# Designing a minibinder against FliJ

The target is the flagellar export protein FliJ from an unclassified Salinisphaera.

Target sequence: MQQREQQLATLGRLAGERVRQAVTELGHSRGEAARQAGRLQELEQYLDEYRASAAAEGRAASPVLLANQRAFMARLQQAVEMQMQVVDAARARESEAHGCWQGQRQDARRVETLLNRAHDTARIRRLGLEQKMADDQAVQRFGQPALVGG

Starting binder sequence: MSKEERKKVKKRIEEILEEMGEIGGYEGAEEQKESVMEVLEEMSDEKVEKYLKLVEEFREKGLVSAASFFRLELELFKIARE

Every structure and outcome described here comes from computation, and none has been measured.

## Round 1: Glu42Leu

Binder Glu42, in helix 2, hydrogen-bonds to target Ser62 and rests against Val64. Can leucine take its place?

Predicted binding is about level, so the starting design remains the parent, the best so far. Leucine gives up the hydrogen bond but touches both Val64 and Leu65, perhaps an even trade.

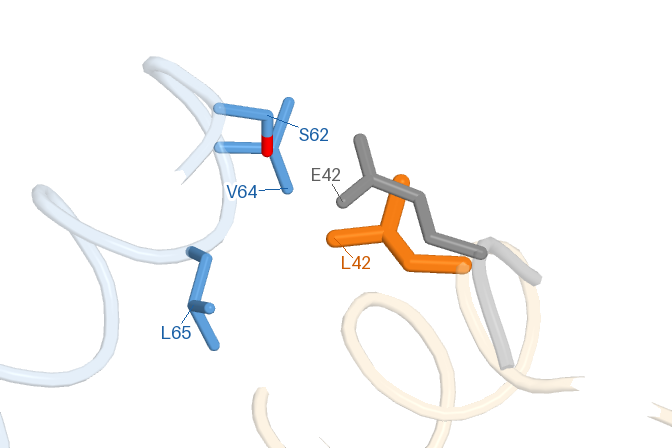
Glu42Leu, with the old side chain gray, the new one orange, and target Ser62, Val64 and Leu65 blue. The close-ups each come from a single predicted structure, whose polar contacts are dashed; the text follows the consensus of the predictions, so the two can differ.

## Round 2: Tyr26Gln

Tyr26, in a binder loop, only grazes target Arg75. What does glutamine do here?

The swap is predicted to boost binding and joins the parent. Glutamine makes no lasting target contact, and binder Glu31 loses its salt bridge to Arg75, so the contacts leave the gain unexplained.

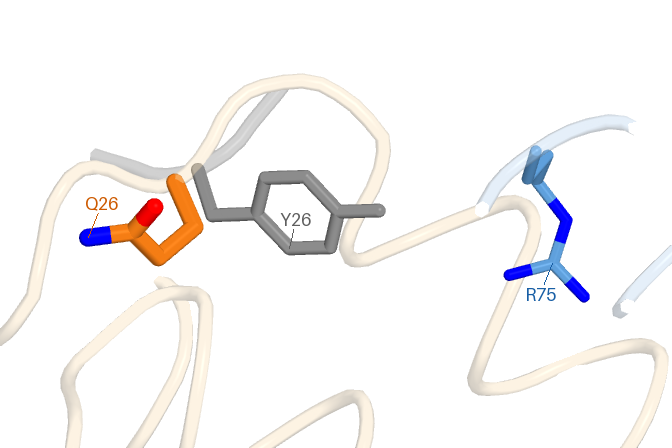
Tyr26Gln near target Arg75.

## Round 3: Val39Tyr

Binder Val39, in helix 2, nestles against target Leu65 and Asn68. How does a large aromatic compare?

The modelled interaction gets weaker. Tyrosine keeps both partners and hydrogen-bonds to target Gln69, but neighboring contacts shift, and binder Phe77 leaves Leu65. The ring probably crowds this patch.

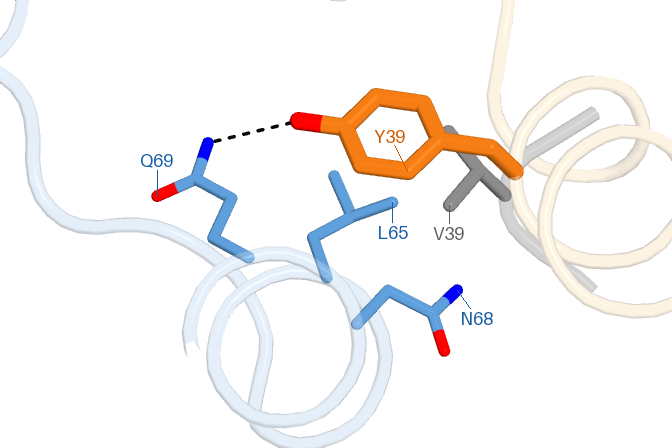
Val39Tyr with target Leu65, Asn68 and Gln69.

## Round 4: Glu42Arg

What if binder Glu42, beside target Ser62 and Val64, has its charge reversed?

This design is predicted to bind worse. Arginine retains only the Val64 contact. Leucine also lost the Ser62 bond, without penalty, so the likely difference is that arginine offers no extra packing in return.

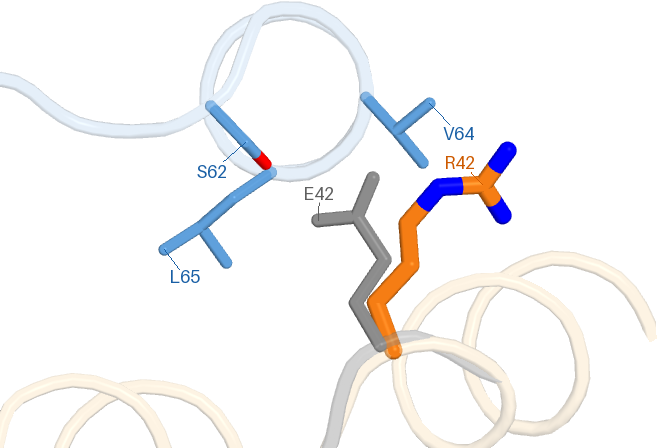
Glu42Arg with target Ser62, Val64 and Leu65.

## Round 5: Ala80Arg

Ala80, in binder helix 4, just brushes target Leu65. What follows from a long, charged side chain?

The swap is expected to reduce affinity. Arginine leans on Leu65 and forms a salt bridge with target Glu57, yet binder residues 42 and 67 lose packing contacts. Accommodating it may shift the whole binder.

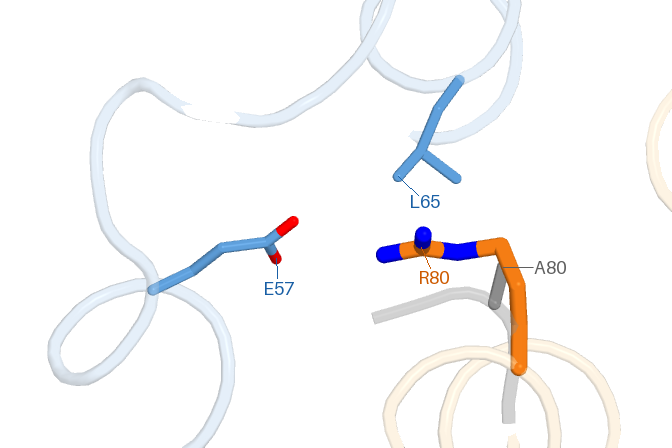
Ala80Arg with target Glu57 and Leu65.

## Round 6: Phe70Met

Phe70, in binder helix 4, sits among target Leu43, Tyr46, Phe72, Arg75, Leu76 and Ala79. Will flexible methionine serve?

The variant is inferior by the score. Methionine misses Leu43 and Ala79, suggesting that a broad, rigid ring fills this largely hydrophobic pocket more completely.

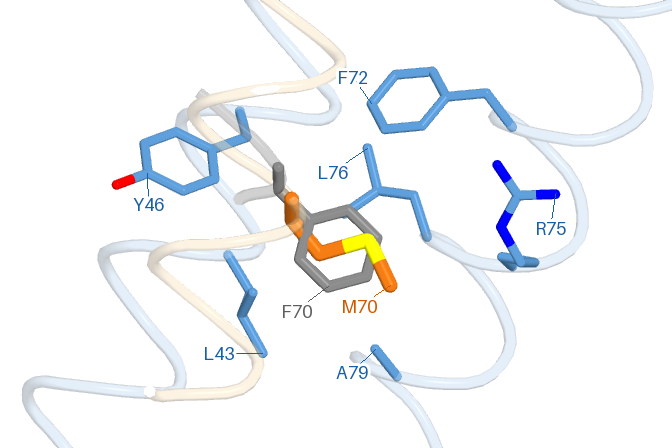
Phe70Met with target Leu43, Tyr46, Phe72, Arg75, Leu76 and Ala79.

## Round 7: Arg71Lys

Binder Arg71, in helix 4, lies against target Tyr46 and forms a salt bridge with Glu49. Does it matter which positive residue sits here?

Lysine is predicted to bind better and is carried forward. It keeps both contacts, while binder Glu31 regains target Arg75, binder Arg81 reaches Leu65, and binder Phe70 slips off Tyr46. The slimmer tip may let the surroundings settle more favorably.

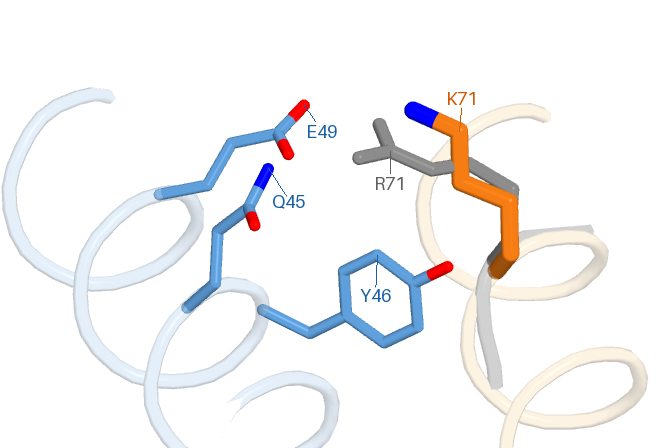
Arg71Lys with target Gln45, Tyr46 and Glu49.

## Round 8: Lys71Gln

The parent's Lys71 touches target Tyr46 and pairs with Glu49. What happens with neutral glutamine?

The change is predicted to diminish binding. Glutamine stays against Tyr46 and hydrogen-bonds to it, but the Glu49 salt bridge disappears, as does the one between binder Glu31 and target Arg75. A hydrogen bond seems a poor substitute for the charge.

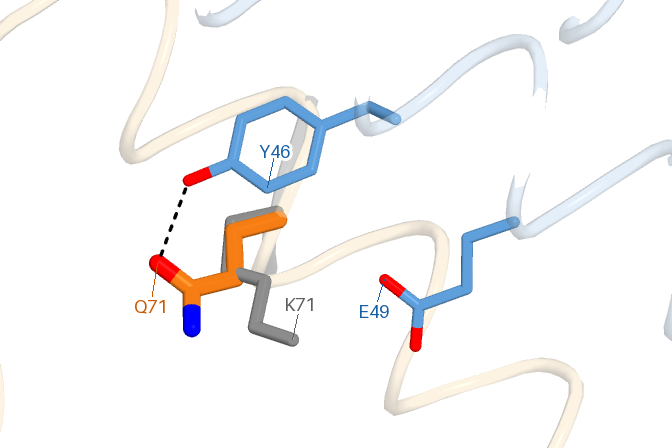
Lys71Gln with target Tyr46 and Glu49.

## Round 9: Arg81Lys

Arg81, at the end of binder helix 4, contacts target Leu65 and forms a salt bridge with Glu57. How does lysine fare?

The modelled interaction hardly changes, and the parent stands. Lysine only skims target Ser53, Glu57, Leu65 and Gln69, so arginine's firmer contacts apparently contribute little.

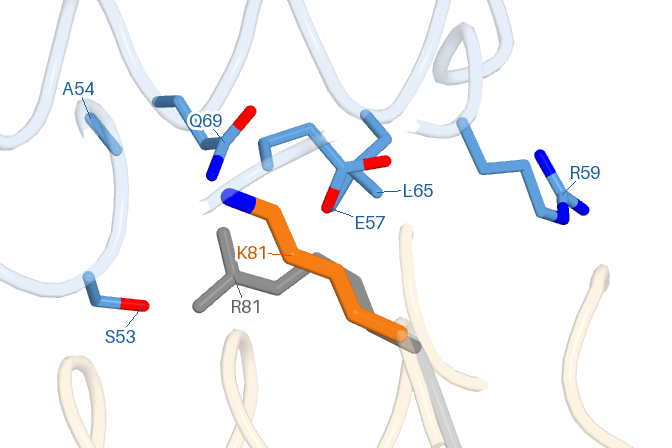
Arg81Lys with target Ser53, Glu57, Leu65 and Gln69.

## Round 10: Leu74Lys

Leu74, midway along binder helix 4, meets target Tyr46, Glu49, Tyr50 and Phe72. With aromatics and an acid nearby, what will lysine do?

The design is predicted to bind far worse. Lysine keeps both tyrosines, adds a backbone hydrogen bond with Tyr46 and pairs with Glu49, but it loses Phe72, and binder Lys71 loses its own bridge to Glu49. The new charge probably competes with its neighbor while paying to shed water among the rings.

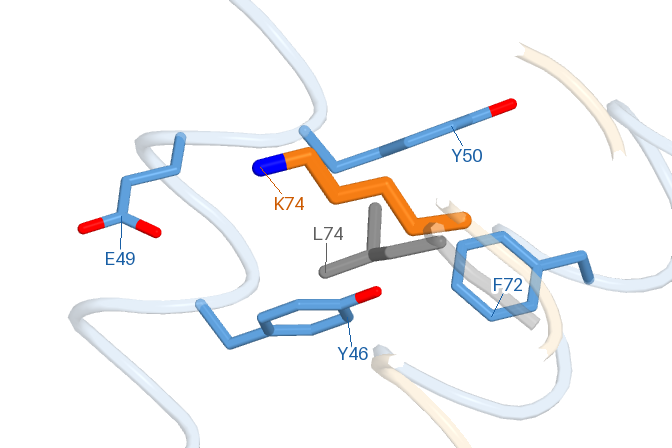
Leu74Lys with target Tyr46, Glu49, Tyr50 and Phe72.

## Round 11: Lys71Glu

Binder Lys71 still contacts target Tyr46 and Glu49. What does a negative charge bring?

The modelled interaction gets much weaker. Like glutamine, glutamate touches and hydrogen-bonds to Tyr46 without bridging to Glu49; binder Arg81 also loses its bridge to target Glu57. Repulsion from Glu49 would explain why an acid costs more than a neutral residue.

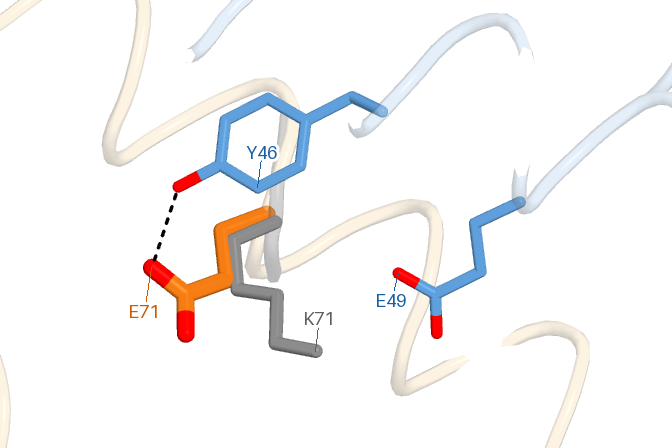
Lys71Glu with target Tyr46 and Glu49.

## Round 12: Glu38Gln

Binder Glu38, in helix 2, touches target Val64 and hydrogen-bonds to Asn68. Does its charge matter?

Expected affinity is about the same, and Glu38 stays. Glutamine drops the Val64 contact but preserves the hydrogen bond, which plausibly needs only a polar group.

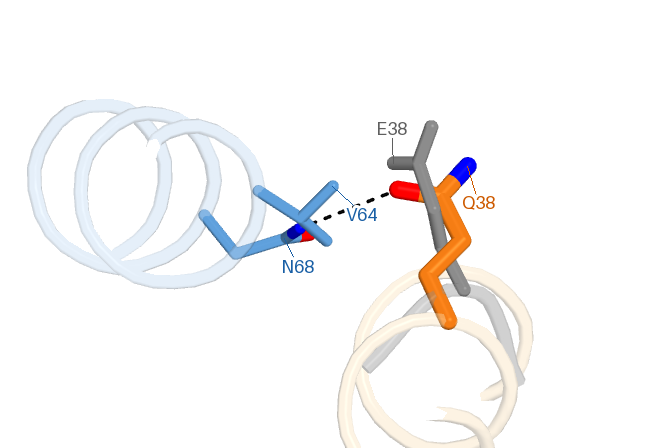
Glu38Gln with target Val64 and Asn68.

## Round 13: Ala67Asn

Ala67, early in binder helix 4, rests against the target's Glu42. What comes of a larger, polar residue?

The swap is expected to enhance affinity and enters the parent. Asparagine hydrogen-bonds to target Glu42 and the backbone of Arg39, and packs against Leu43. Binder Phe70 also recovers Tyr46, although binder residues 80 and 81 leave Leu65. The amide probably satisfies polar groups that alanine cannot.

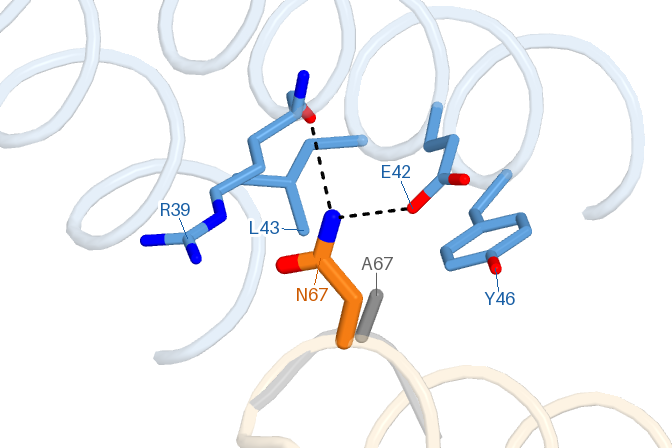
Ala67Asn with target Arg39, Glu42, Leu43 and Tyr46.

## Round 14: Arg81Met

Binder Arg81 now hydrogen-bonds to target Ser53, touches Ala54 and forms a salt bridge with Glu57. Can uncharged methionine stand in?

Predicted binding holds about steady, leaving the parent unchanged. Methionine simply lies against Ser53 and Glu57. Polar bonds at this edge may be worth little because water competes for them.

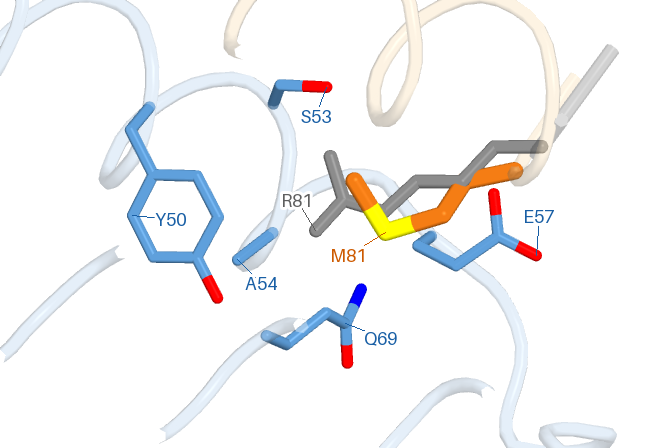
Arg81Met with target Tyr50, Ser53, Ala54, Glu57 and Gln69.

## Round 15: Arg81Leu

What if shorter, branched leucine replaces binder Arg81 beside target Ser53, Ala54 and Glu57?

The variant is comparable by the score, so arginine remains. Leucine touches only Glu57, further evidence that this position is tolerant.

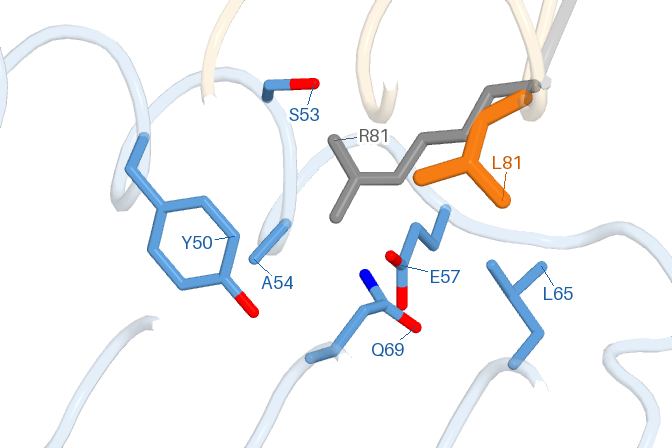
Arg81Leu with target Ser53, Ala54, Glu57 and Leu65.

## Round 16: Ser35His

Ser35, in binder helix 2, hydrogen-bonds to target Asn68. How does histidine compare?

No clear change in affinity is predicted, and serine stays. Histidine keeps the bond and also packs against Asn68, but the added contact seems to count for little.

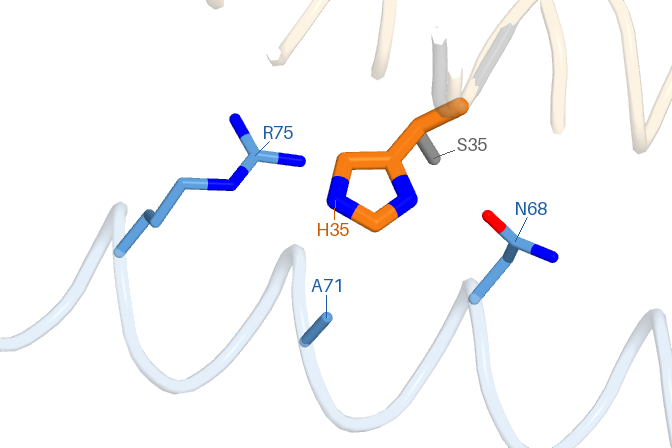
Ser35His with target Asn68, Ala71 and Arg75.

## What FliJ wants from a binder

The best design carries Tyr26Gln/Ala67Asn/Arg71Lys. It is predicted to bind far better than the starting design, with a confidently modelled interface.

Final binder sequence: MSKEERKKVKKRIEEILEEMGEIGGQEGAEEQKESVMEVLEEMSDEKVEKYLKLVEEFREKGLVSANSFFKLELELFKIARE

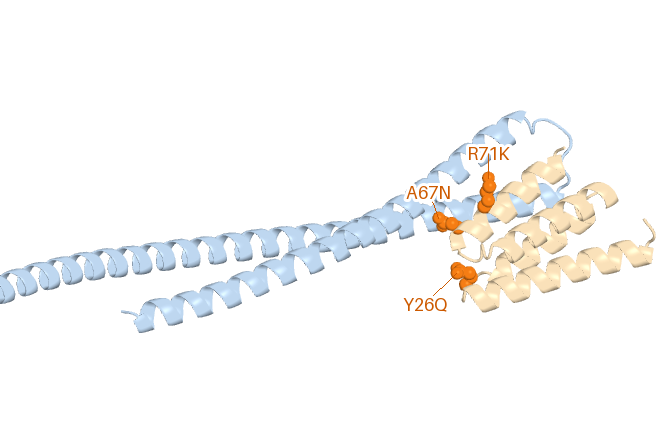
The final complex, with the target pale blue, the binder pale orange, and side chains that differ from the start as orange spheres.

The predictions favor a hydrophobic core on binder helix 4, with phenylalanine at 70 and leucine at 74 facing the target's aromatic residues. Around it they favor asparagine at 67, bonding to target Arg39 and Glu42, and a positive charge at 71, preferably lysine, opposite target Glu49. Binder Phe77 extends the core, and binder Glu73 and Lys78 pair with target Arg75 and Glu49, though none of these is varied here.

Elsewhere on the binder, the predictions prefer small residues at 39 and 80 and, for unclear reasons, glutamine over tyrosine at 26. Positions 35 and 38 accept the other polar residues tried, which keep the bond to target Asn68. Position 42 takes glutamate or leucine, and 81 tolerates charged and hydrophobic side chains alike.

They disfavor bulk at binder positions 39 and 80, arginine at 42, methionine at 70, and loss of the charge at 71. Above all, they argue against lysine at 74 and an acid at 71. A new hydrogen bond or salt bridge can come with weaker predicted binding, so judge each one alongside the contacts it displaces.